Reading mutations at a nanobody interface

The target, an N-acetyltransferase domain-containing protein from Intrasporangiaceae: MPSESQPLVTPIGPDDREWVANILVQEWTSTAVARRGELVEAAGLPGYVARLGGRPVGLVLVDVRDREYEVVAISTTAQRRGIGRALMERCFAEARATACRRVWLVTTNNNIAAIAFYQHVGMDLQALHRHAVRMSRSLKPTIPLRGATGVAIDHELEFELLLPS

The starting binder, a nanobody: QVQLVESGGGLVQPGGSLRLSCAASGIEFRYAAAGWYRQAPGKQRELVARSPPNVPPFYADSVKGRFTISRDNDKSTVYLQMNSLKPEDTAVYYCNIREMLFGNGFGDNSWGQGTQVTVSS

Predicted complex (target, then binder):
């Protein structure tokens, strides 16, 4: 196989919006993402698309408030782990260039691959929000009690990368 | 531990029909997205149809109106009804089971070994 050397990562443009919305529904059941007791409409958020040979293969959506750079959603395939790193590195670079205090995100306790991935890209566990998915589920009832592996979906894990001031 | 067993592939003439089945074990199927992907020789694997839990299915534009995905959660089985088959539908078809995302993350994927579909006169 040829090297997976360089996905092209570009800002989301108007022509990407239908594809972004479709990925959100396919992966998150709707364009809304629930975390930390808040429901966020994600389809219109700024972010990046990763492409290989013109084909979109990943996205990241971000929300910046008070110099806190949140990754609200990231999606790629598992066999394209270099794509996820490329997307996150672009987010880290933007957060530094805009003087954010940190990059942060939330994942759920059942998502073991994500937990490993965020640490591999240099993020650290900031907090365990025990039982926080219960509030998220009240805002977004499509969140089931268990993941596909049978693990209860019950906790939110907050990861961060602190940025030098 | 997840096992996926595909069946139903074969050789058909253009305009024909096939029904693919994929039985899953070792997973809580009702909570997973189930889907079909295909890969023609020399091409990348592409999504054909996907059935997330509790939302309507998604289809690639090239198969809309011709293919129908369905699932039976009690039998842990996903199906692909393929009608009006065309030579460009020739590919190895793979069953996929993928964990849904409810925070930021990557869904774990499980893949079948594939079943060949050939559309040729």
């Amino acid at each position: 196989m040829p090297s997976e050397s360089q996905p092209l990562v570009t800002p989301i443009g108007p022509d990407d919006r239908e594809w972004v919305a479709n990925i959100l529904v396919q992966e998150w059941t709707s364009t809304a993402v629930a975390r930390r007791g808040e429901l966020v409409e994600a389809a219109g958020l700024p972010g990046y698309v990763a492409r290989l040979g013109g084909r979109p293969v990943g996205l990241v959506l971000v929300d910046v408030r008070d110099r806190e750079y949140e990754v609200v959603a990231i999606s790629t395939t598992a066999q394209r782990r270099g794509i996820g790193r490329a997307l996150m590195e672009r987010c880290f670079a933007e957060a530094r260039a805009t003087a954010c205090r940190r990059v942060w995100l939330v994942t759920t306790n059942n998502n073991i691959a994500a937990i490993a991935f965020y640490q591999h890209v240099g993020m650290d566990l900031q907090a365990l929000h025990r039982h926080a998915v219960r509030m998220s589920r009240s805002l977004k009832p499509t969140i089931p009690l268990r993941g596909a592996t049978g693990v209860a979906i019950d906790h939110e894990l907050e990861f961060e990368l602190l940025l030098p001031s | 531990q997840v096992q996926l067993v595909e069946s139903g592939g074969g050789l058909v003439q253009p305009g024909g029909s096939l029904r693919l089945s994929c039985a899953a074990s070792g997973i809580e199927f009702r909570y997973a997205a189930a889907g079909w992907y295909r890969q023609a020789p020399g091409k990348q694997r592409e999504l054909v149809a996907r059935s997330p839990p509790n939302v309507p299915p998604f289809y690639a534009d090239s198969v809309k109106g011709r293919f129908t995905i369905s699932r039976d959660n009690d039998k842990s089985t996903v199906y692909l009804q393929m009608n009006s088959l065309k030579p460009e539908d020739t590919a190895v078809y793979y069953c996929n089971i993928r964990e849904m995302l409810f925070g930021n993350g990557f869904g774990d994927n499980s893949w079948g070994q594939g079943t060949q579909v050939t559309v040729s006169s």

The site includes the target's helical Gln26 to Trp28, strand segments Val71 to Ile74 and Leu105 to Thr108, a helix bearing Ala114, Phe117 and Tyr118, and a loop around Ile143 and Ala148. The binder meets it mainly through CDR3, its third binding loop. Numbering runs sequentially along each chain, without an antibody scheme. All structures here are computed, and every verdict on binding comes from a prediction, not a measurement.

Each mutant alters the binder and is compared with the working design, the best so far, which changes only when a mutant outscores it.

Problem. Arginine 50 to glycine, in CDR2, comes with asparagine 104 to leucine, in CDR3. Arg50 forms a salt bridge with target Glu27, and Asn104 hydrogen-bonds to the target backbone at Val71 to Ile74 and Val106. How does the mutant fare?

Solution. It scores below the working design. The salt bridge disappears, and Leu104 occupies the same pocket without side-chain hydrogen bonds. Either loss could be responsible.

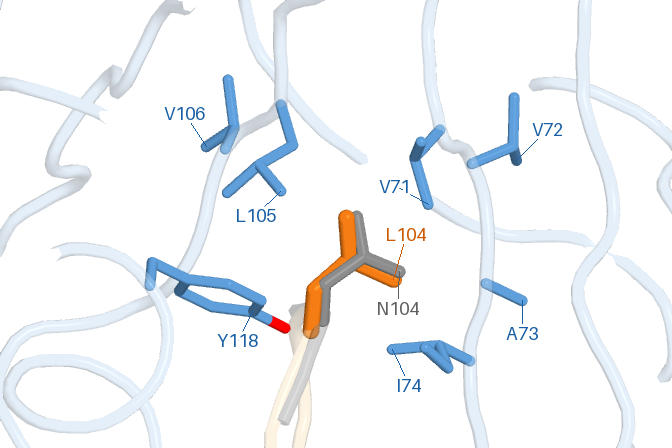
Asparagine 104 to leucine near target Val71 to Ile74, with the old side chain gray, the new one orange and target residues blue. These views use one predicted model apiece and draw its polar contacts as dashes; a bond that most other predictions lack is treated as absent in the text.

Problem. What follows from asparagine 104 to tryptophan with glycine 105 to lysine? Asn104 bonds to the target's strands, and the Gly105 backbone to target Tyr118.

Solution. The predicted effect is negative. Trp104 gives up the bonds to target Val71 through Ile74, while Lys105 reaches target Glu27 and Trp28. The added bulk may displace the loop, since binder Leu101 loses its backbone bond to target Glu27.

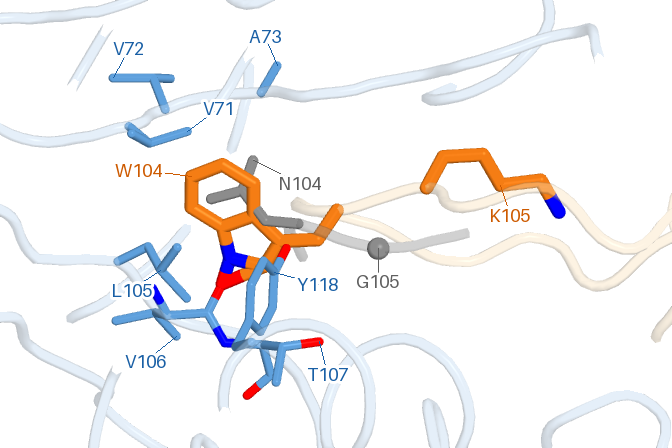
Asparagine 104 to tryptophan and glycine 105 to lysine, with target Val71, Val106 and Tyr118.

Problem. Phe102, in CDR3, rests against target Ile143, Pro144 and Ile153. What does phenylalanine 102 to isoleucine do?

Solution. This mutation is computed to be favorable and enters the working design. Ile102 keeps both target isoleucines, trades Pro144 for Thr108, and makes a backbone hydrogen bond to target Trp28. A compact, branched side chain probably fits this hydrophobic spot better than a flat ring.

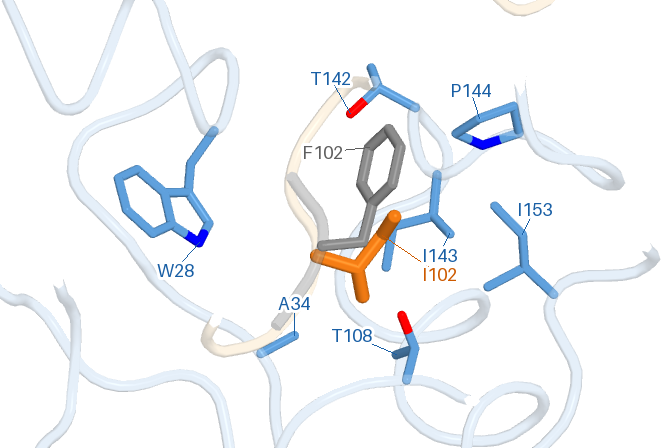
Phenylalanine 102 to isoleucine among target Trp28, Thr108, Ile143 and Ile153.

Problem. Tyrosine 31 to aspartate, in CDR1, accompanies leucine 101 to phenylalanine. Tyr31 lies against target Arg146, and Leu101 against target Glu27 and Trp28. What is the result?

Solution. The mutant scores far below the working design. Asp31 touches target Pro144 instead of Arg146, while Phe101 retains leucine's partners. Losing the tyrosine ring or crowding position 101 might matter, but the contacts do not explain so large a drop.

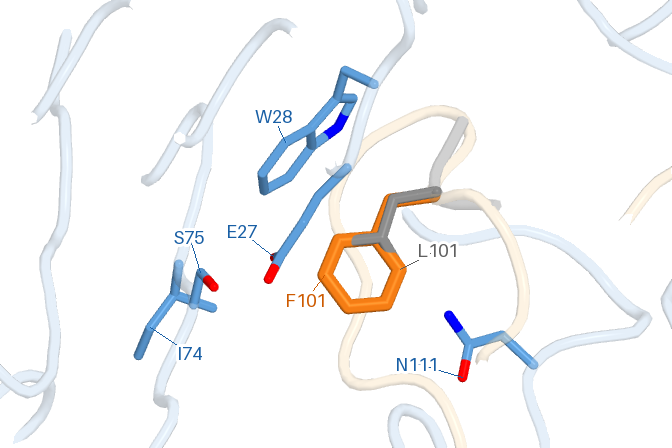
Leucine 101 to phenylalanine beside target Glu27 and Trp28.

Problem. Asp108, in CDR3, only grazes target Gln79 and Ala113. Does aspartate 108 to leucine matter?

Solution. The predicted effect is neutral, so the working design keeps Asp108. Leu108 merely brushes target Ala148, suggesting a peripheral position. Binder Arg50 also loses its salt bridge, with no evident net cost.

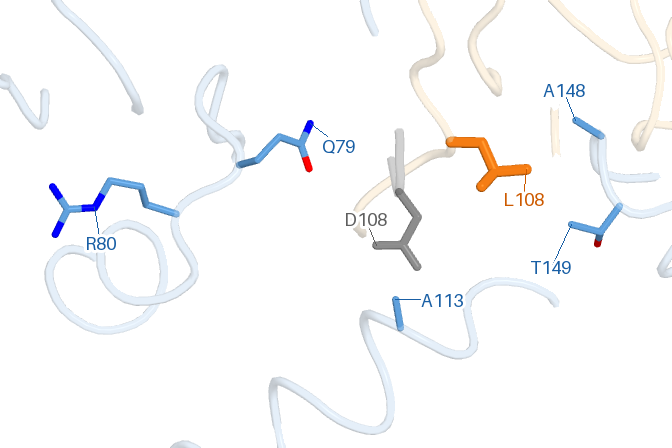
Aspartate 108 to leucine, with target Gln79, Ala113 and Ala148.

Problem. Asn104 bonds to the target's strand backbone and touches its Leu105 and Tyr118. How does asparagine 104 to isoleucine compare?

Solution. It is computed to be unfavorable. Ile104 makes broad nonpolar contact and keeps the main-chain bonds to target Val106 and Thr107, but its side chain cannot hydrogen-bond. Though lined with hydrophobic residues, the pocket seems to need a partner for its backbone groups.

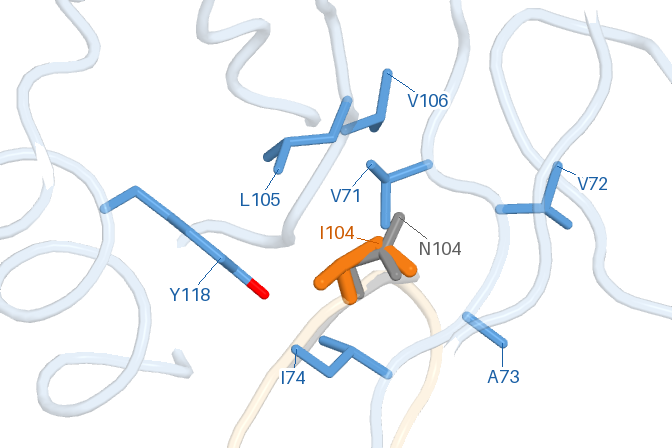
Asparagine 104 to isoleucine between target Val71 to Ile74 and Leu105.

Problem. Consider valine 55 to leucine, in CDR2, with phenylalanine 106 to tyrosine, in CDR3. Val55 touches target Thr29 and Thr142, and Phe106 touches target Ile74, Ala114 and Phe117. Where does this mutant land?

Solution. It scores below the working design. Leu55 loses target Thr142, and Tyr106 gains a hydrogen bond to target Gln79 but leaves Ile74. The new bond may not repay the lost packing, though the mutations cannot be judged separately.

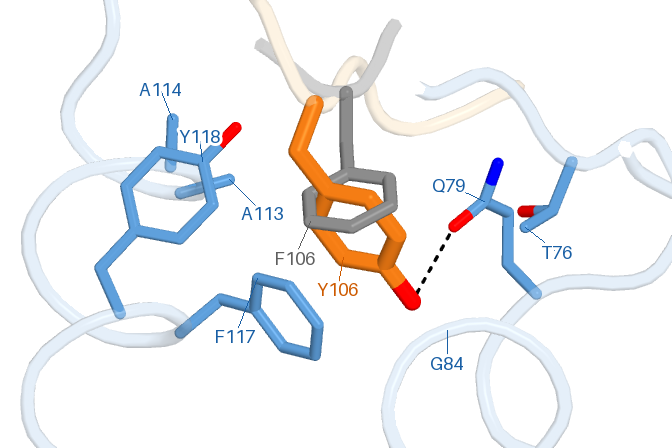
Phenylalanine 106 to tyrosine near target Gln79, Ala114 and Phe117.

Problem. Tyrosine 31 to aspartate is now paired with isoleucine 102 to glycine. Tyr31 meets target Arg146, and Ile102 sits among target Thr108, Ile143 and Ile153. What happens?

Solution. The predicted effect is strongly negative. Asp31 again shifts to target Pro144, and Gly102 leaves the hydrophobic spot nearly empty. That cavity is a plausible cause, but so is Asp31, present in both steep drops so far.

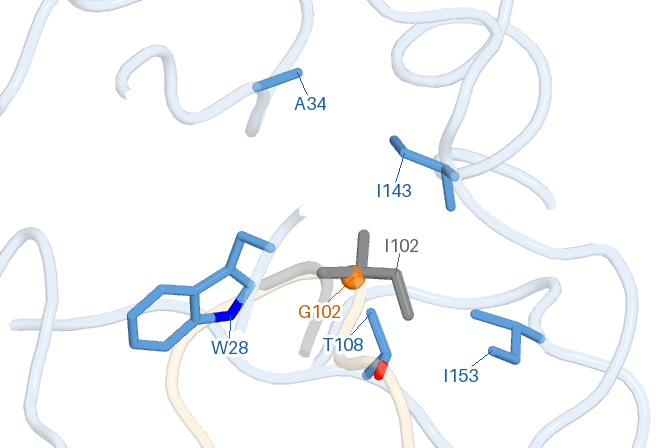
Isoleucine 102 to glycine, with target Thr108, Ile143 and Ile153.

Problem. Glu28, in CDR1, has a backbone bond to target Ala148 and touches Gly150, while Met100, in CDR3, contacts target Thr29 and Pro144. What of glutamate 28 to aspartate with methionine 100 to serine?

Solution. The pair is computed to be highly unfavorable. Asp28 keeps the backbone bond but loses target Gly150, and Ser100 scarcely reaches target Glu27. Both side chains are shorter, and the lost methionine packing may be the greater cost.

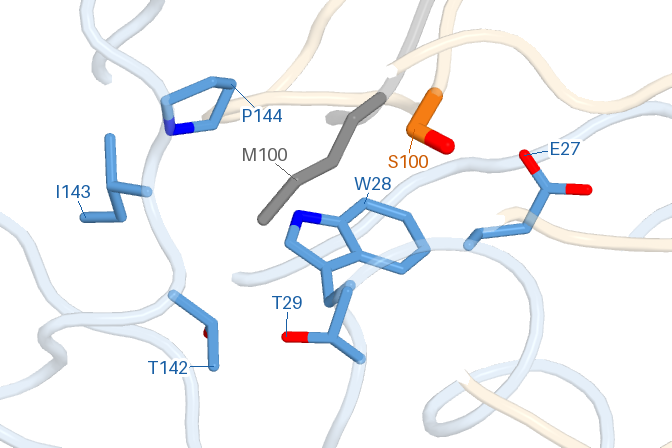
Methionine 100 to serine near target Glu27, Thr29 and Pro144.

Problem. With Asn104 bonded to the target backbone along Val71 to Ile74, what does asparagine 104 to tyrosine bring?

Solution. The mutant scores far below the working design. Tyr104 extends toward target Val33 and hydrogen-bonds to target Arg35 and Glu70, abandoning asparagine's side-chain bonds. The ring is probably too long to sit where the amide does.

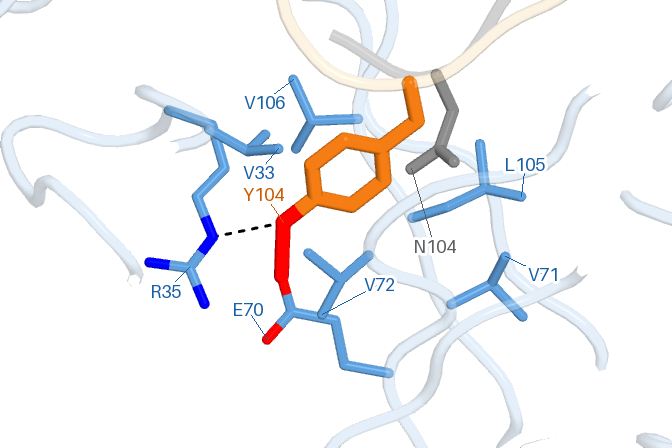
Asparagine 104 to tyrosine, with target Val33, Arg35, Glu70 and Val71.

Problem. How does asparagine 104 to tryptophan fare alone, given Asn104's bonds to both target strands?

Solution. A large negative effect is predicted. Trp104 touches only target Val72, Ala73 and Val106, and even the main-chain bonds at this position vanish. The indole appears too bulky to seat well.

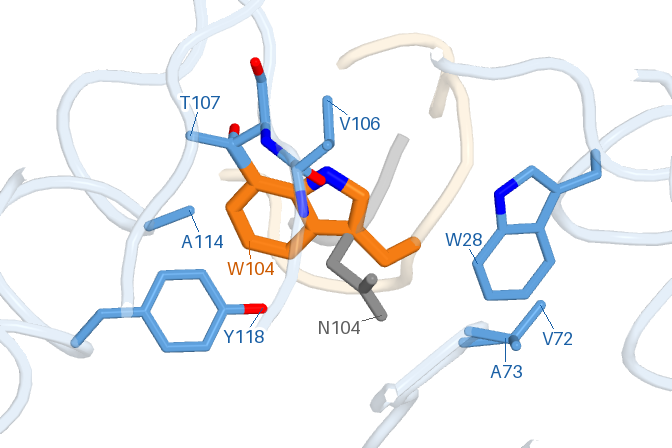
Asparagine 104 to tryptophan beside target Val72, Ala73 and Val106.

Problem. Asparagine 104 to isoleucine is combined with asparagine 109 to tryptophan, also in CDR3. Asn104 bonds to the target's strands, and Asn109 touches target Gln79. What is the outcome?

Solution. The combination is computed to be unfavorable. Trp109 bonds to the backbone of target Thr76 and touches Thr77, while Ile104 again lacks side-chain hydrogen bonds. Isoleucine alone gives a similar result, so tryptophan offers no evident rescue.

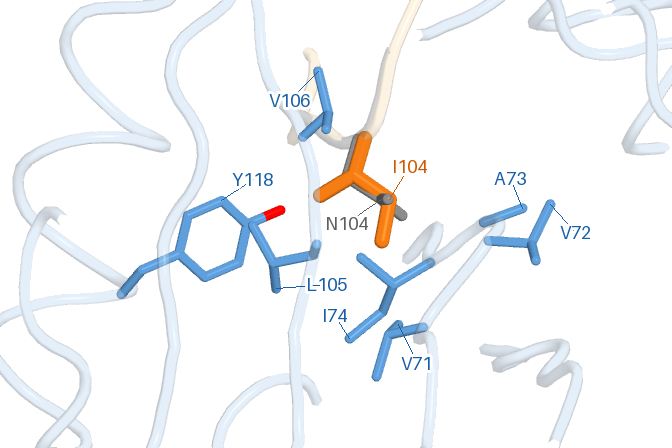
Asparagine 104 to isoleucine, with target Val71 to Ile74 and Tyr118.

Problem. Gly105 makes only faint contact with target Ile74, Thr107, Asn111, Ala114 and Tyr118. What does glycine 105 to methionine do?

Solution. This mutant scores below the working design. Met105 gains a backbone bond to target Ile74 and contacts with Gly84 and Phe117, but binder Ile102 and Asn104 lose their bonds to target Trp28 and Val72, respectively. A side chain here may disturb the loop's fit.

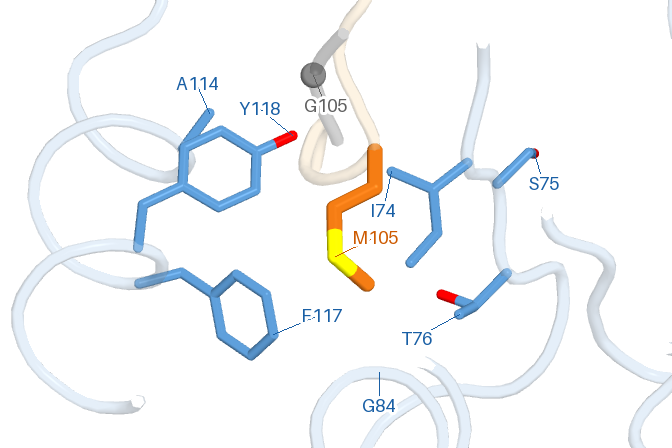
Glycine 105 to methionine near target Ile74, Gly84 and Phe117.

Problem. And glycine 105 to tyrosine, at that same position lightly touching target Asn111 and Tyr118?

Solution. The predicted effect is negative. Tyr105 settles against target Asn111 alone, and binder Ile102 again loses its bond to target Trp28. Glycine's small size or backbone freedom probably suits this part of the loop.

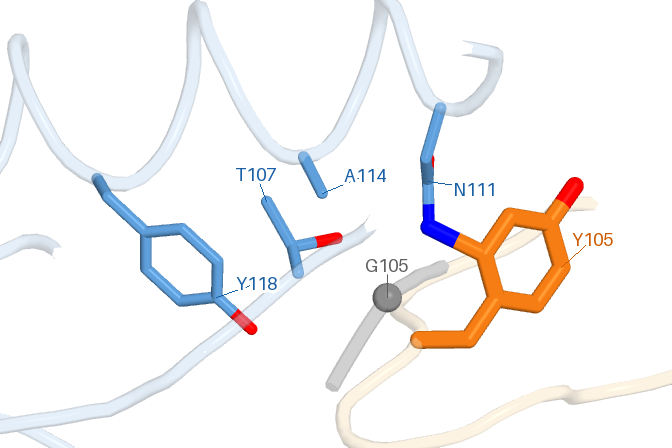
Glycine 105 to tyrosine, with target Thr107, Asn111, Ala114 and Tyr118.

Problem. Arginine 98 to glycine, in CDR3, comes with asparagine 104 to arginine. Arg98 forms a salt bridge with target Glu27, and Asn104 bonds to the target's strands. How does the mutant compare?

Solution. It is computed to be unfavorable. Gly98 loses the bridge. Arg104 keeps bonds to the backbone of target Val71 and Val72 and pairs with target Glu70, but approaches the like-charged target Arg35. Repulsion, excess length or the lost bridge could each contribute.

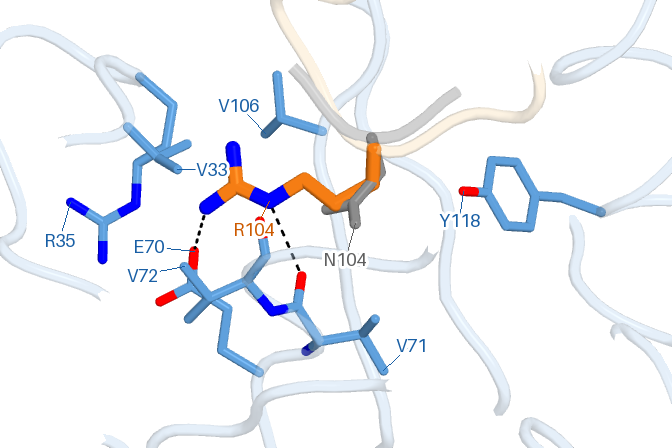
Asparagine 104 to arginine near target Arg35, Glu70 and Val71.

Problem. What results from asparagine 104 to glutamate with phenylalanine 106 to valine? Asn104 bonds to the target's strand backbone, and Phe106 touches target Ile74, Ala114 and Phe117.

Solution. The mutant scores below the working design. Glu104 loses the side-chain bonds, probably because a carboxylate cannot donate hydrogen bonds to backbone carbonyls. Val106 of the binder reaches only target Phe117, so reduced packing may add to the cost.

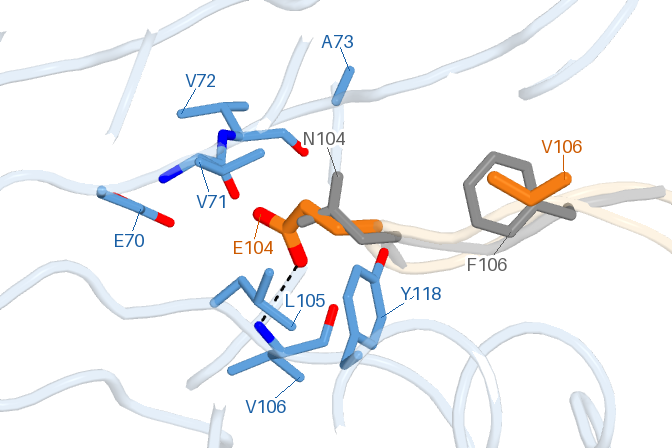
Asparagine 104 to glutamate and phenylalanine 106 to valine, with target Ala73, Leu105 and Tyr118.

Problem. Arginine 98 to serine accompanies glycine 103 to asparagine, both in CDR3. Arg98 pairs with target Glu27, and the Gly103 backbone bonds to target Trp28. What is the effect?

Solution. The predicted effect is positive, and both mutations join the working design. Ser98 has no lasting target contact. Asn103 keeps the Trp28 bond, adds hydrogen bonds to target Glu156 and the Ala34 backbone, and touches target Val106 and Thr107. Filling this polar space plausibly outweighs the lost salt bridge, though neither mutation is tested alone.

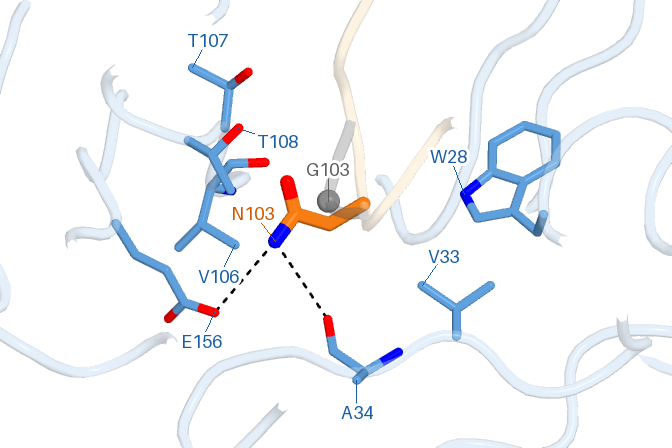
Glycine 103 to asparagine among target Trp28, Ala34, Thr107 and Glu156.

Problem. Proline 52 to leucine, in CDR2, is paired with phenylalanine 106 to methionine. Pro52 touches target Thr29, while Phe106 now lies against target Ala113, Ala114 and Phe117, with a backbone bond to Asn111. How does this mutant fare?

Solution. It is computed to be unfavorable. Leu52 still touches target Thr29. Met106 keeps target Phe117 and gains Ile74, but loses the alanines and the Asn111 bond. The ring may fit that helix better, or proline's rigidity may matter.

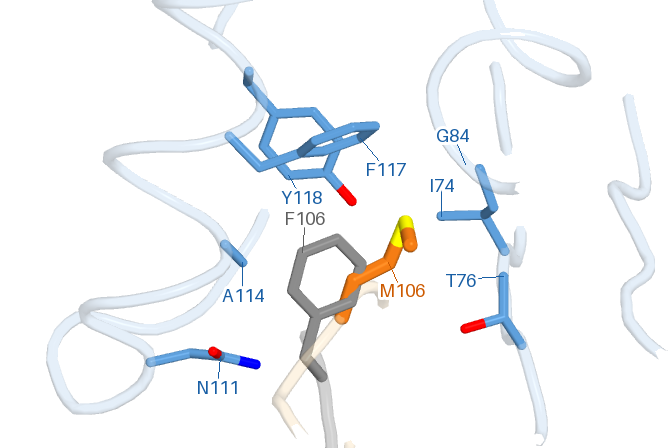
Phenylalanine 106 to methionine near target Ile74, Ala114 and Phe117.

The best design overall carries arginine 98 to serine, phenylalanine 102 to isoleucine and glycine 103 to asparagine. It scores far above the start, and its interface is predicted with confidence.

Its sequence: QVQLVESGGGLVQPGGSLRLSCAASGIEFRYAAAGWYRQAPGKQRELVARSPPNVPPFYADSVKGRFTISRDNDKSTVYLQMNSLKPEDTAVYYCNISEMLINNGFGDNSWGQGTQVTVSS

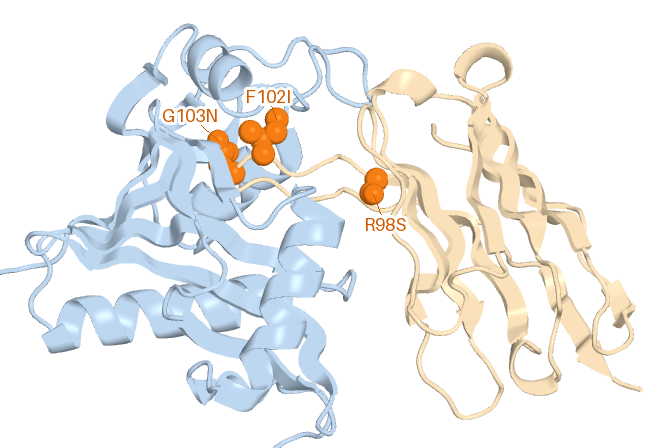
The final complex, with the target pale blue, the binder pale orange and side chains that differ from the start as orange spheres.

For this target, the predictions favor an interface carried by binder positions 100 to 106. They prefer isoleucine to phenylalanine at 102, against target Ile143 and Ile153, and a small neutral amide at 104 to bond with the target's strand backbone, followed by glycine at 105. Asparagine at 103, reaching target Ala34 and Glu156, is favored in combination with Ser98.

Evidence from paired mutations, which is less certain, supports keeping binder Met100 against the target's 142 to 144 loop, Leu101 by target Trp28, Phe106 by target Phe117 and Tyr31 by target Arg146. The salt bridge from binder position 98 appears dispensable, and 108 tolerates leucine. The predictions argue against large aromatic rings at 104 above all, and also against a purely nonpolar residue there, bulk at 105 and, more tentatively, stripping the hydrophobic side chains from 100 or 102.